# Substitutions in a minibinder against a DUF2703 domain

Target, a DUF2703 domain-containing protein from the Bacteroidota/Chlorobiota group: MVRVEVQYFRGCPNSDEMIRQVKEAIKDLDGVEYNEVLIETEELARKYGFRGSPTLLINGKDFEGMPIPPLASLSCRVYIKGLPTIEQIREKISSILENK

Starting minibinder, 83 residues: GKLIIIKLKEFNFEDKSVGVVIVKYKNTFWMKIKNVTKKHIDKILKVIEKEFKKAGFSPEEIKLIKKRLRKFLEEYFEFKEKQ

A model of the two together, with the target as the first chain:
């Protein structure tokens, strides 16, 4: 079972695009649990170690490998070369599923 | 993987404190923005360039970072105007 989670804050752009890409990447995969976490308060941001909106976690690990920031906060996340693509997301998850 | 933390000092603009905190990790930024409007974009990018030069980034890396950050800030303020 692979856990896939998108954490997002409605005060930042791009969450809808990431959610759409993740859903497309996993739609035909078995053994995936999908969850969306809305981070709307500073308390929740601290609780989740929020890396900014949007964030993709696979089995609790950040897709880009970013560690929890020293002061998690309601924040935006900028992907310099663009959001993870559907193919990149699918390849990562499929690799984990196949290694079991 | 290394975190690079860049804190832009608050500065008075129209008697308001303005601030941006950026934590860079590889292809991604965590960014918090305080009391900033689209008229601050050029000033933000100038401070960003100065801080990344100090951190040892190449001119090519800085050019890419500035381009993507400008695009993000423009999208961000458009997004906020619709909220």
């Amino acid at each position: 079972m692979v856990r896939v989670e998108v954490q997002y804050f409605r005060g930042c752009p791009n969450s809808d695009e990431m959610i759409r890409q993740v859903k497309e990447a996993i739609k035909d995969l078995d053994g995936v649990e999908y969850n969306e976490v809305l981070i709307e308060t500073e308390e929740l941001a601290r609780k989740y170690g929020f890396r900014g909106s949007p964030t993709l976690l696979i089995n609790g690990k950040d897709f880009e490998g970013m560690p929890i920031p020293p002061l998690a906060s309601l924040s935006c996340r900028v992907y310099i070369k663009g959001l993870p693509t559907i193919e990149q997301i699918r390849e990562k998850i499929s690799s984990i599923l196949e290694n079991k | 993987g290394k975190l690079i933390i860049i804190k832009l000092k608050e500065f008075n603009f129209e008697d308001k404190s303005v601030g941006v905190v950026i934590v860079k990790y590889k292809n991604t930024f965590w960014m918090k923005i305080k009391n900033v409007t689209k008229k601050h974009i050029d000033k933000i990018l100038k401070v960003i360039e100065k801080e990344f030069k100090k951190a040892g980034f190449s001119p090519e890396e800085i050019k890419l970072i500035k381009k993507r950050l400008r695009k993000f800030l423009e999208e961000y303020f458009e997004f906020k105007e619709k909220q």

The site centered on the target strand from Cys76 to Tyr79, which paired with the binder's third strand. The target loop from Glu64 to Leu71 lay along one side, while the binder's second helix reached target Ile80 and the loop from Arg10 to Asn14. All structures and binding changes described here were computed, and none was measured.

## p.Trp30Met

Binder Trp30, in the third strand, lay against target Arg51, Met66 and Ser75 and hydrogen-bonded to Ser75. Were the binder to take on p.Trp30Met, the predicted result would be improved binding, and this mutant became the best design so far. Met30 kept touching Arg51 and Ser75, lost the hydrogen bond and traded Met66 for Pro69, while binder Lys32 bonded to the target's Leu74 backbone. A flexible side chain probably fitted this space better than a rigid indole.

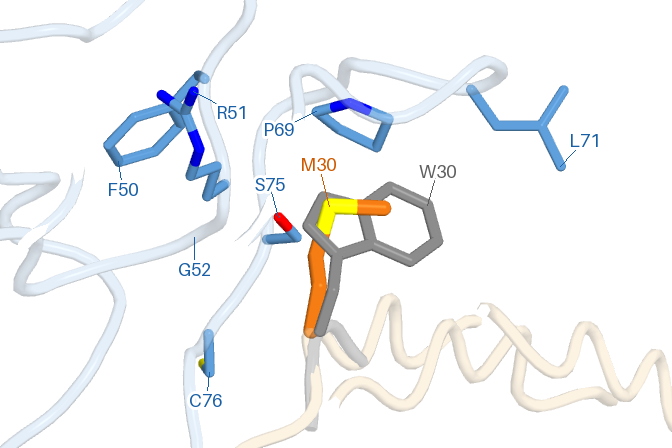
Binder p.Trp30Met near target Arg51, Pro69 and Ser75, with the old side chain gray, the new one orange and target residues blue. Dashes in these pictures mark polar contacts in a single prediction; the description keeps to bonds found in a majority of the models.

## p.Leu3Arg

Binder Leu3, in a loop, touched target Met66 and Pro67. All told, the p.Leu3Arg mutant was predicted to bind about as well as the best design so far, which stayed in place. Arg3 met target Pro70 instead, apparently an even exchange.

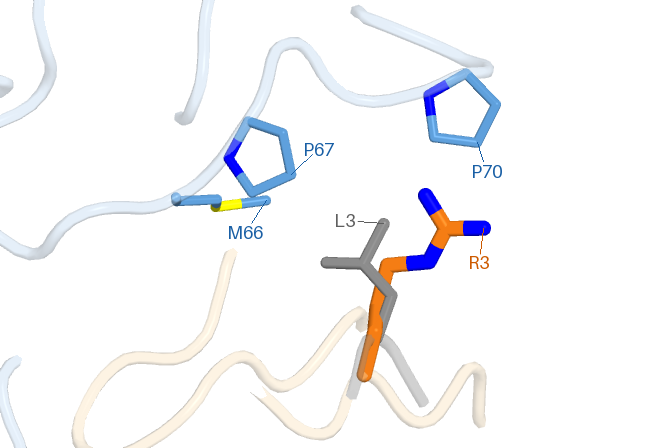
Binder p.Leu3Arg with target Met66, Pro67 and Pro70.

## p.Lys26Val/p.Asn27Val/p.Tyr76Val

In the loop before the binder's third strand, Lys26 grazed target Glu64 and Ile80, and Asn27 shared a backbone hydrogen bond with Ile80 and touched Lys81. Binder Tyr76, in the second helix, rested on target Cys76. Modeling suggested that three valines here greatly loosened binding, and they were dropped. No reliable complex emerged. Branched valines may have strained the loop, but no substitution could be singled out.

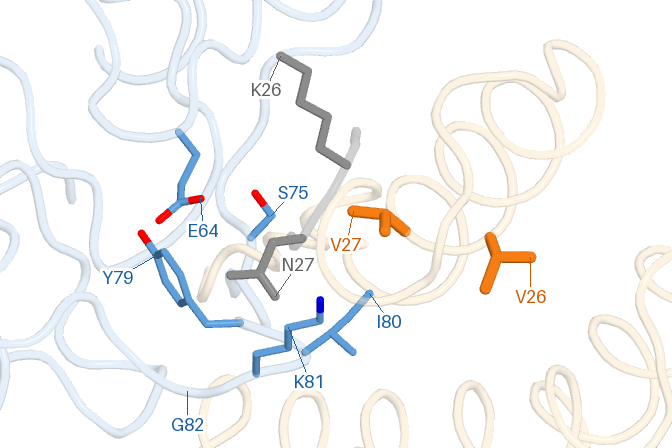
Binder p.Lys26Val/p.Asn27Val laid onto the earlier design's pose, near target Glu64, Ile80 and Lys81.

## p.Val21Phe/p.Leu64Phe/p.Phe72Ile

Binder Val21, in the second strand, had no lasting target contact. In the second helix, Leu64 touched target Ile80, and Phe72 sat against Pro13, Cys76 and Val78. With all three substitutions applied, predicted binding went down sharply, and none was kept. The new residues had the same partners, but binder Tyr76 left target Cys76 and binder Phe79 left target Cys12. The helix may have settled differently, though the cause was not isolated.

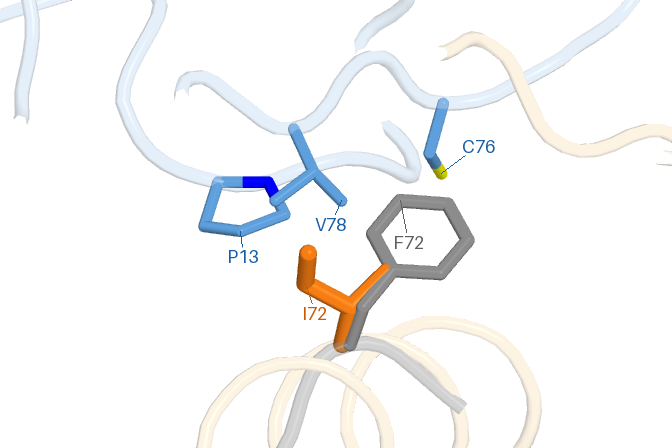
Binder p.Phe72Ile with target Pro13, Cys76 and Val78, the old binder laid onto the new pose.

## p.Tyr76Arg

Binder Tyr76 lay over target Cys76. The p.Tyr76Arg substitution decreased the predicted affinity, so tyrosine stayed. Arg76 touched target Pro13 instead, and binder Gln83 lost a hydrogen bond to the target's Arg10 backbone. A charged, flexible chain was probably a poorer cover for the cysteine than an aromatic ring.

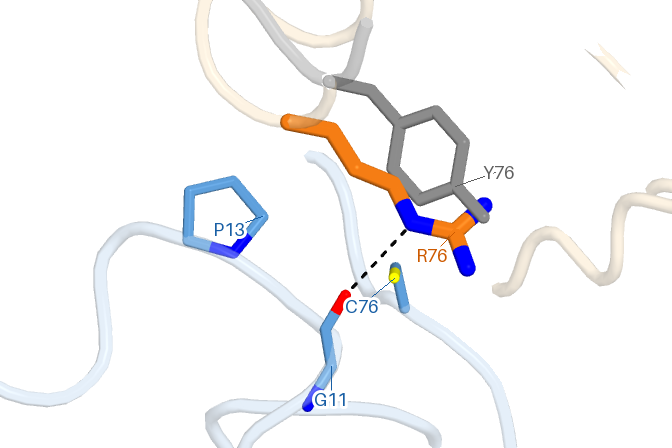
Binder p.Tyr76Arg with target Gly11, Pro13 and Cys76.

## p.Ile5Leu/p.Val23Tyr/p.Thr28Trp

On the binder's three strands, Ile5 brushed target Pro70, Val23 touched Met66, and Thr28 contacted Glu64, Arg77 and Tyr79, hydrogen-bonding to Arg77. Together, these substitutions brought a large predicted loss of binding and were discarded. Leu5 had no stable contact, Tyr23 reached target Pro69 and Pro70, and Trp28 lay against Glu64 and Met66. Losing threonine's bond to Arg77 was a plausible cause, as was crowding by two large rings.

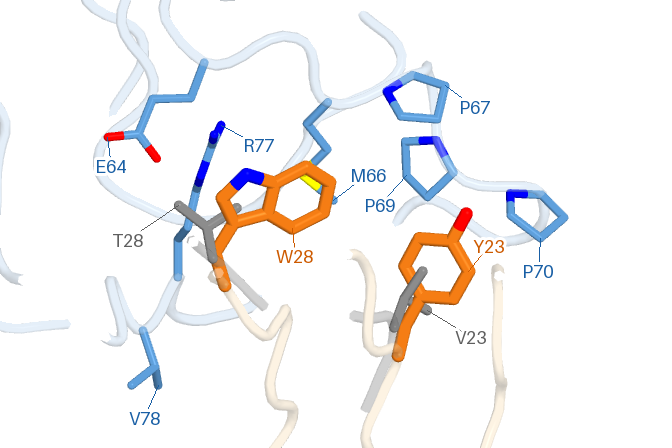
Binder p.Val23Tyr/p.Thr28Trp with target Glu64, Met66, Pro69, Pro70 and Arg77.

## p.Phe79Gly

Binder Phe79, late in the second helix, spanned the target loop from Arg10 to Pro13. Overall, the p.Phe79Gly mutant was expected to bind more weakly and was set aside. Gly79 held none of those contacts, and binder Gln83 again lost its bond to target Arg10. The ring probably supplied useful buried surface, and glycine may also have loosened the helix.

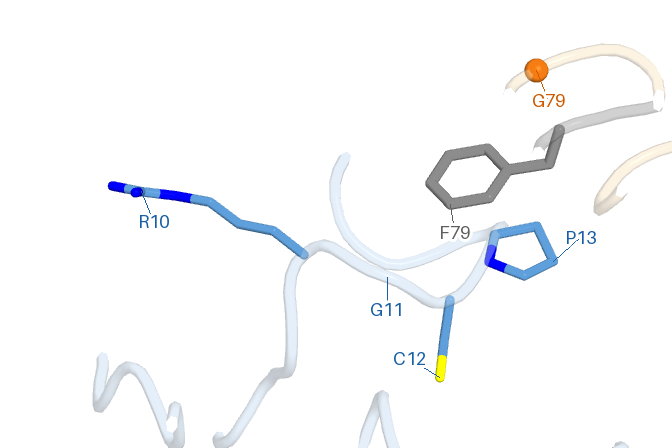
Binder p.Phe79Gly with target Arg10, Gly11, Cys12 and Pro13.

## p.Tyr25Leu

Binder Tyr25, in the second strand, covered target Gly65, Met66 and Pro67 and hydrogen-bonded to the Gly65 backbone. The modeled complex suggested that p.Tyr25Leu left binding about the same, and it was not adopted. Leu25 made no persistent target contact, so the tyrosine seemed dispensable here. Binder Met30 picked up target Met66, perhaps in compensation.

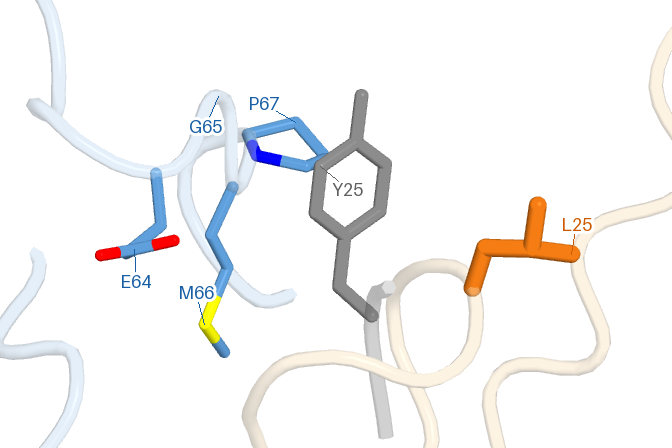
Binder p.Tyr25Leu with target Gly65, Met66 and Pro67.

## p.Lys26Met/p.Phe72Leu

Binder Lys26 only skimmed target Glu64 and Ile80, whereas Phe72 lay against Pro13, Cys76 and Val78. When both were substituted, computed binding fell steeply, and the pair was rejected. Both new residues retained their partners, yet binder Tyr76 and Phe79 lost target Cys76 and Cys12, respectively, just as in the Ile72 mutant. The repetition hinted that Phe72 helped seat the helix, although neither mutant tested it alone.

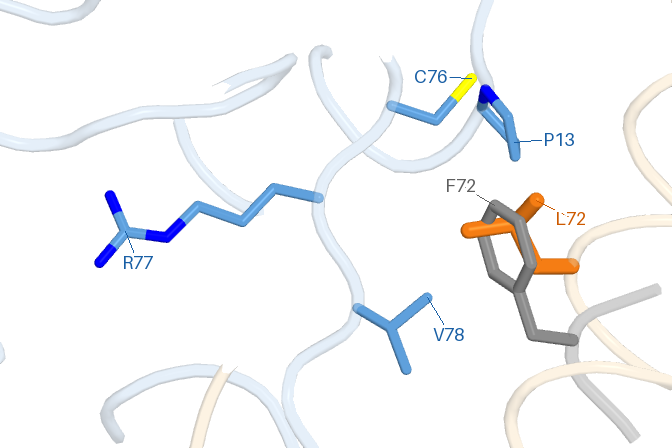
Binder p.Phe72Leu with target Pro13, Cys76 and Val78.

## p.Lys26His

Binder Lys26 sat at the interface's rim, just reaching target Glu64 and Ile80. On its own, p.Lys26His scarcely altered the predicted affinity, and lysine was retained. His26 brushed only Ile80, suggesting that a positive charge near Glu64 contributed little.

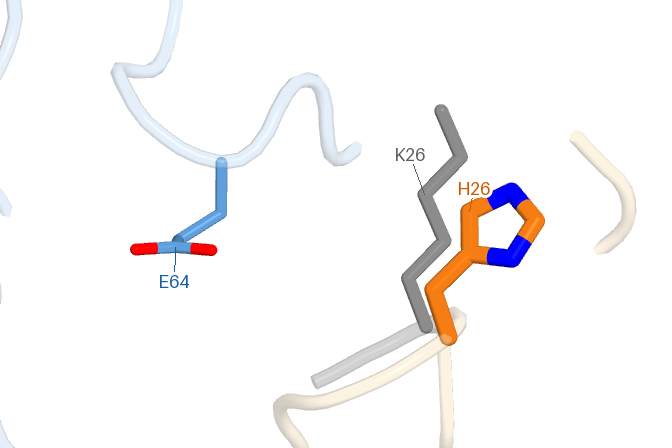
Binder p.Lys26His with target Glu64.

## p.Lys26Tyr/p.Met31Ala

This mutant changed the binder's rim residue Lys26 along with Met31, whose backbone paired with target Cys76. The predicted result was a severe loss of binding, and neither substitution went forward. The complex could not be modeled with confidence. Alanine can make the same backbone bond, so lost side-chain bulk may have mattered, but Tyr26 could not be excluded.

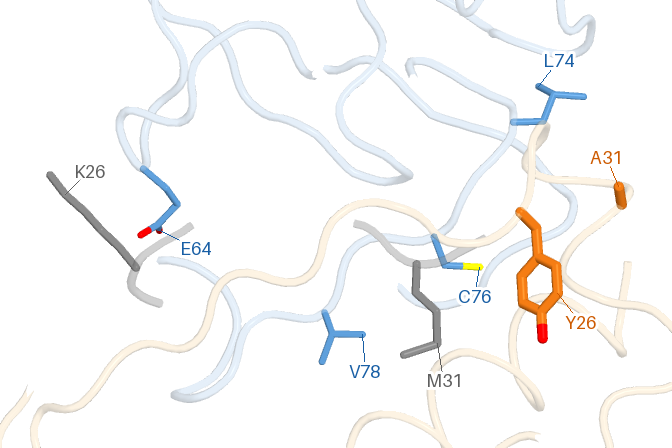
Binder p.Lys26Tyr/p.Met31Ala laid onto the earlier design's pose, near target Glu64, Leu74, Cys76 and Val78.

## p.Met31Lys

Binder Met31 joined the third strand to target Cys76 through a backbone hydrogen bond. The p.Met31Lys mutant was predicted to bind far more weakly and was dropped. Again, no dependable pose was found. Lysine resembles methionine in length, so its charge was the likely problem beside the nonpolar side chains of the target strand.

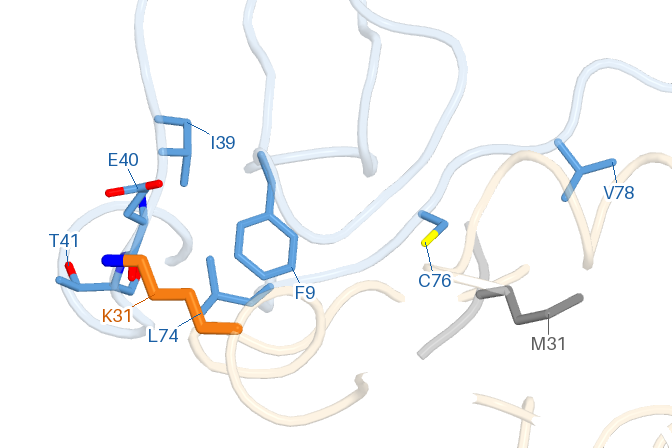
Binder p.Met31Lys laid onto the earlier design's pose, near target Leu74, Cys76 and Val78.

## p.Asn27His/p.Phe72Gly

Binder Asn27 paired with the target's Ile80 backbone and touched Lys81, and binder Phe72 covered target Pro13, Cys76 and Val78. Modeling indicated that this pair of substitutions loosened binding, so it was not kept. His27 preserved its contacts and added a hydrogen bond to Lys81, while Gly72 merely grazed Val78. The missing ring was the likelier cause, though the contacts did not explain why this mutant suffered less than those carrying Ile72 or Leu72.

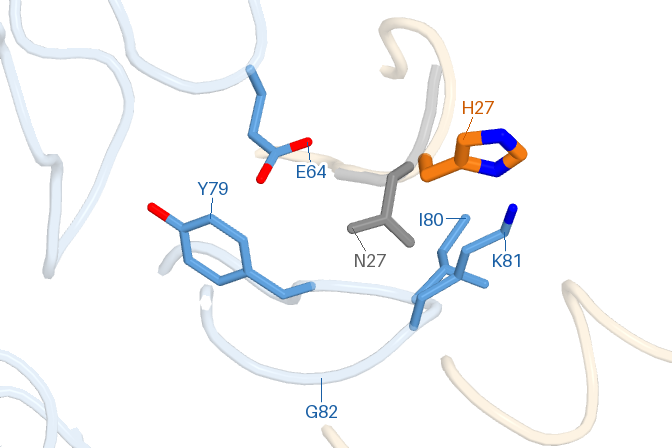
Binder p.Asn27His with target Tyr79, Ile80 and Lys81.

## p.Leu3Phe/p.Val23Ile

Binder Leu3 touched target Met66 and Pro67, and binder Val23 also met Met66. With both substitutions applied, predicted binding went up, making this the best design so far. Phe3 spread across target Met66, Pro67, Pro69 and Pro70, Ile23 reached Leu71, and binder Met30 regained Met66. Aromatic rings stack well against proline, and fuller nonpolar coverage of this loop probably helped, though the credit could not be divided.

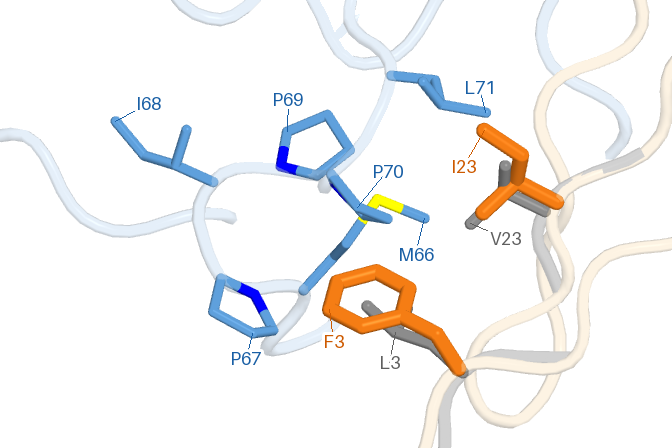
Binder p.Leu3Phe/p.Val23Ile along the target loop from Met66 to Leu71.

## p.Phe3Asn/p.Tyr25Leu/p.Leu64Ala

Binder Phe3 and Tyr25 together covered much of the target loop from Gly65 to Pro70, and binder Leu64 touched target Ile80. The triple substitution greatly decreased the computed affinity and was abandoned. It yielded no trustworthy pose. Leu25 had been tolerated earlier, so removing both rings at once may have left the loop too bare, although Ala64 could also have contributed.

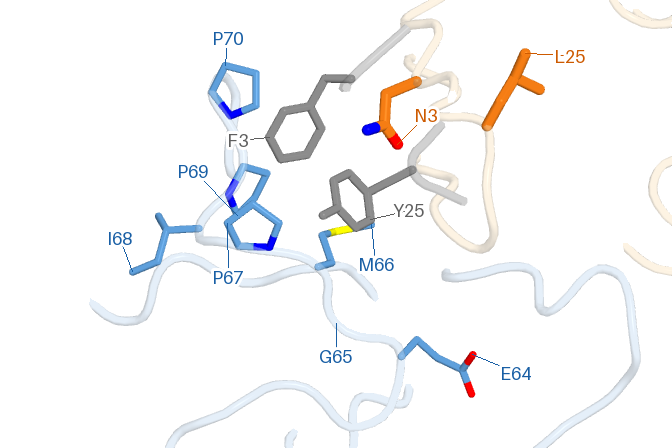
Binder p.Phe3Asn/p.Tyr25Leu laid onto the earlier design's pose, along target Gly65 to Pro70.

## p.Asn27Gln

Binder Asn27 held the end of the strand pairing at target Ile80, beside Lys81. Lengthening it to glutamine gave a large predicted loss of binding, so asparagine remained. No convincing complex formed. Asparagine adopts turn conformations more readily than glutamine or valine, and histidine, which had kept the pose, shares some of that ability. The loop's shape may therefore have been at stake.

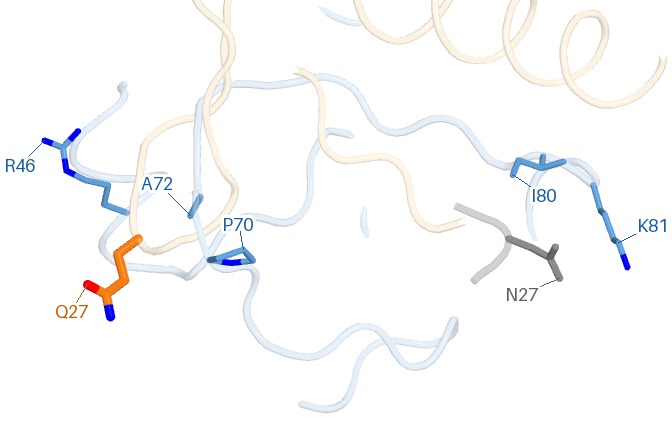
Binder p.Asn27Gln laid onto the earlier design's pose, with target Ile80 and Lys81.

## p.Tyr25Phe/p.Leu64Ala

Binder Tyr25 hydrogen-bonded to the target's Gly65 backbone and lay along Gly65 to Pro67, while binder Leu64 touched target Ile80. All told, this mutant was predicted to bind much as before, and the best design so far stood. Phe25 covered the same residues without the bond, and Ala64 hardly reached Ile80. Neither the hydroxyl nor the leucine seemed essential, which pointed toward Asn3, perhaps with Leu25, in the earlier triple mutant.

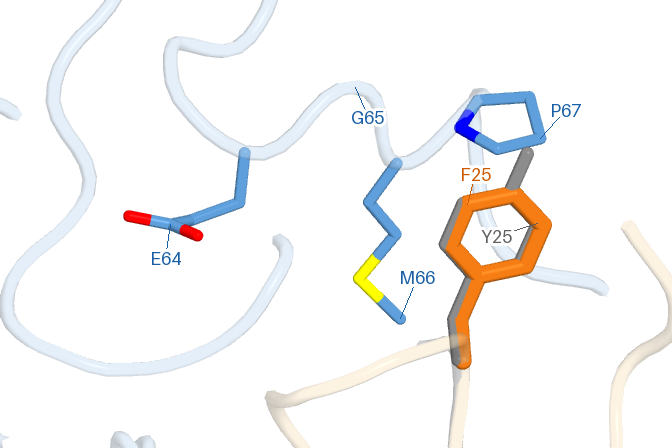
Binder p.Tyr25Phe with target Gly65, Met66 and Pro67.

## p.Lys7Arg/p.Met31Val/p.Arg68Ala

Binder Lys7, in the first strand, brushed target Leu71, and Met31 paired with target Cys76. Binder Arg68, in the second helix, touched target Ile80 and hydrogen-bonded to the Tyr79 backbone. The modeled complex suggested that the three substitutions tightened binding, and they were carried forward.

Arg7 remained marginal. Val31 kept the backbone bond and also nestled against Cys76, while Ala68 still touched Ile80 without the bond to Tyr79. Binder Thr28 gained a hydrogen bond to the target's Val78 backbone, and binder Glu75 gained one to target Asn14. Valine's preference for strands may have firmed the pairing, but its effect was not isolated.

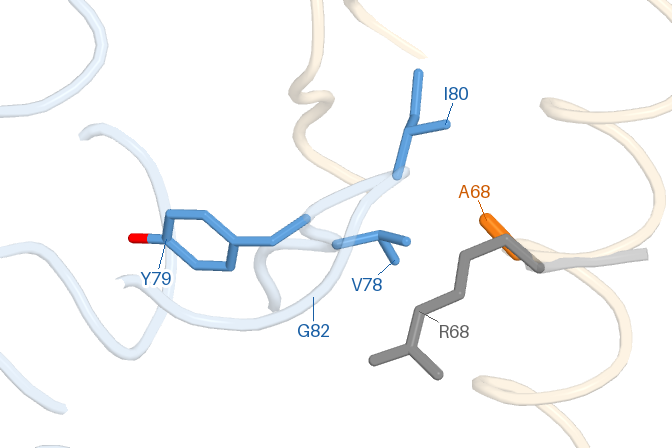
Binder p.Arg68Ala with target Val78, Tyr79 and Ile80.

## The resulting design

The best design overall carried p.Leu3Phe/p.Lys7Arg/p.Val23Ile/p.Trp30Met/p.Met31Val/p.Arg68Ala. It had a confidently modeled interface and was predicted to bind far better than the starting design.

Final sequence: GKFIIIRLKEFNFEDKSVGVVIIKYKNTFMVKIKNVTKKHIDKILKVIEKEFKKAGFSPEEIKLIKKALRKFLEEYFEFKEKQ

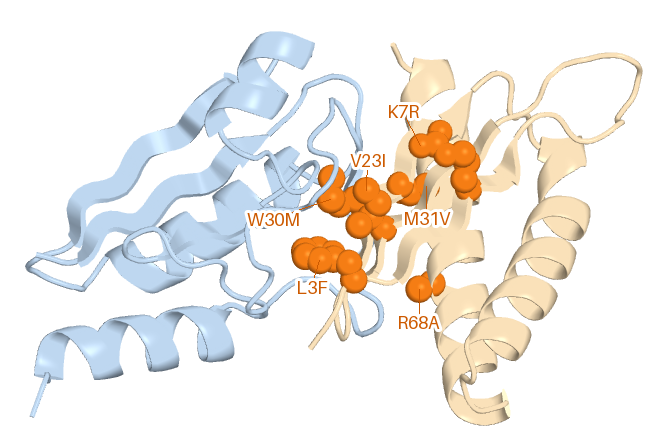
The final complex, with the target pale blue, the binder pale orange and side chains that differ from the start as orange spheres.

## What the predictions favored for this target

The predictions favored a binder strand paired with target Cys76, Val78 and Ile80 through the backbones of binder residues 31, 29 and 27. Asparagine suited binder position 27, methionine beat tryptophan at 30, and nonpolar valine or methionine suited 31. Binder Thr28 bonded to target Arg77, while the untested Phe29 and Lys32 supplied nonpolar contact and a salt bridge to target Glu42, respectively.

Both flanks favored nonpolar cover. Binder Phe3 and Ile23, introduced together, lay along the target's Met66 to Leu71 loop. Binder Phe72, Tyr76 and Phe79 covered target Cys76, Val78 and the Arg10 to Pro13 loop, and every mutant lacking one of those rings fared worse. Binder positions 25, 26 and 64 allowed some latitude.

The predictions argued against lysine at binder position 31, glutamine at 27, arginine at 76 and glycine at 79. On evidence from combined substitutions only, they also discouraged large rings at both 23 and 28, and stripping the rings from both 3 and 25.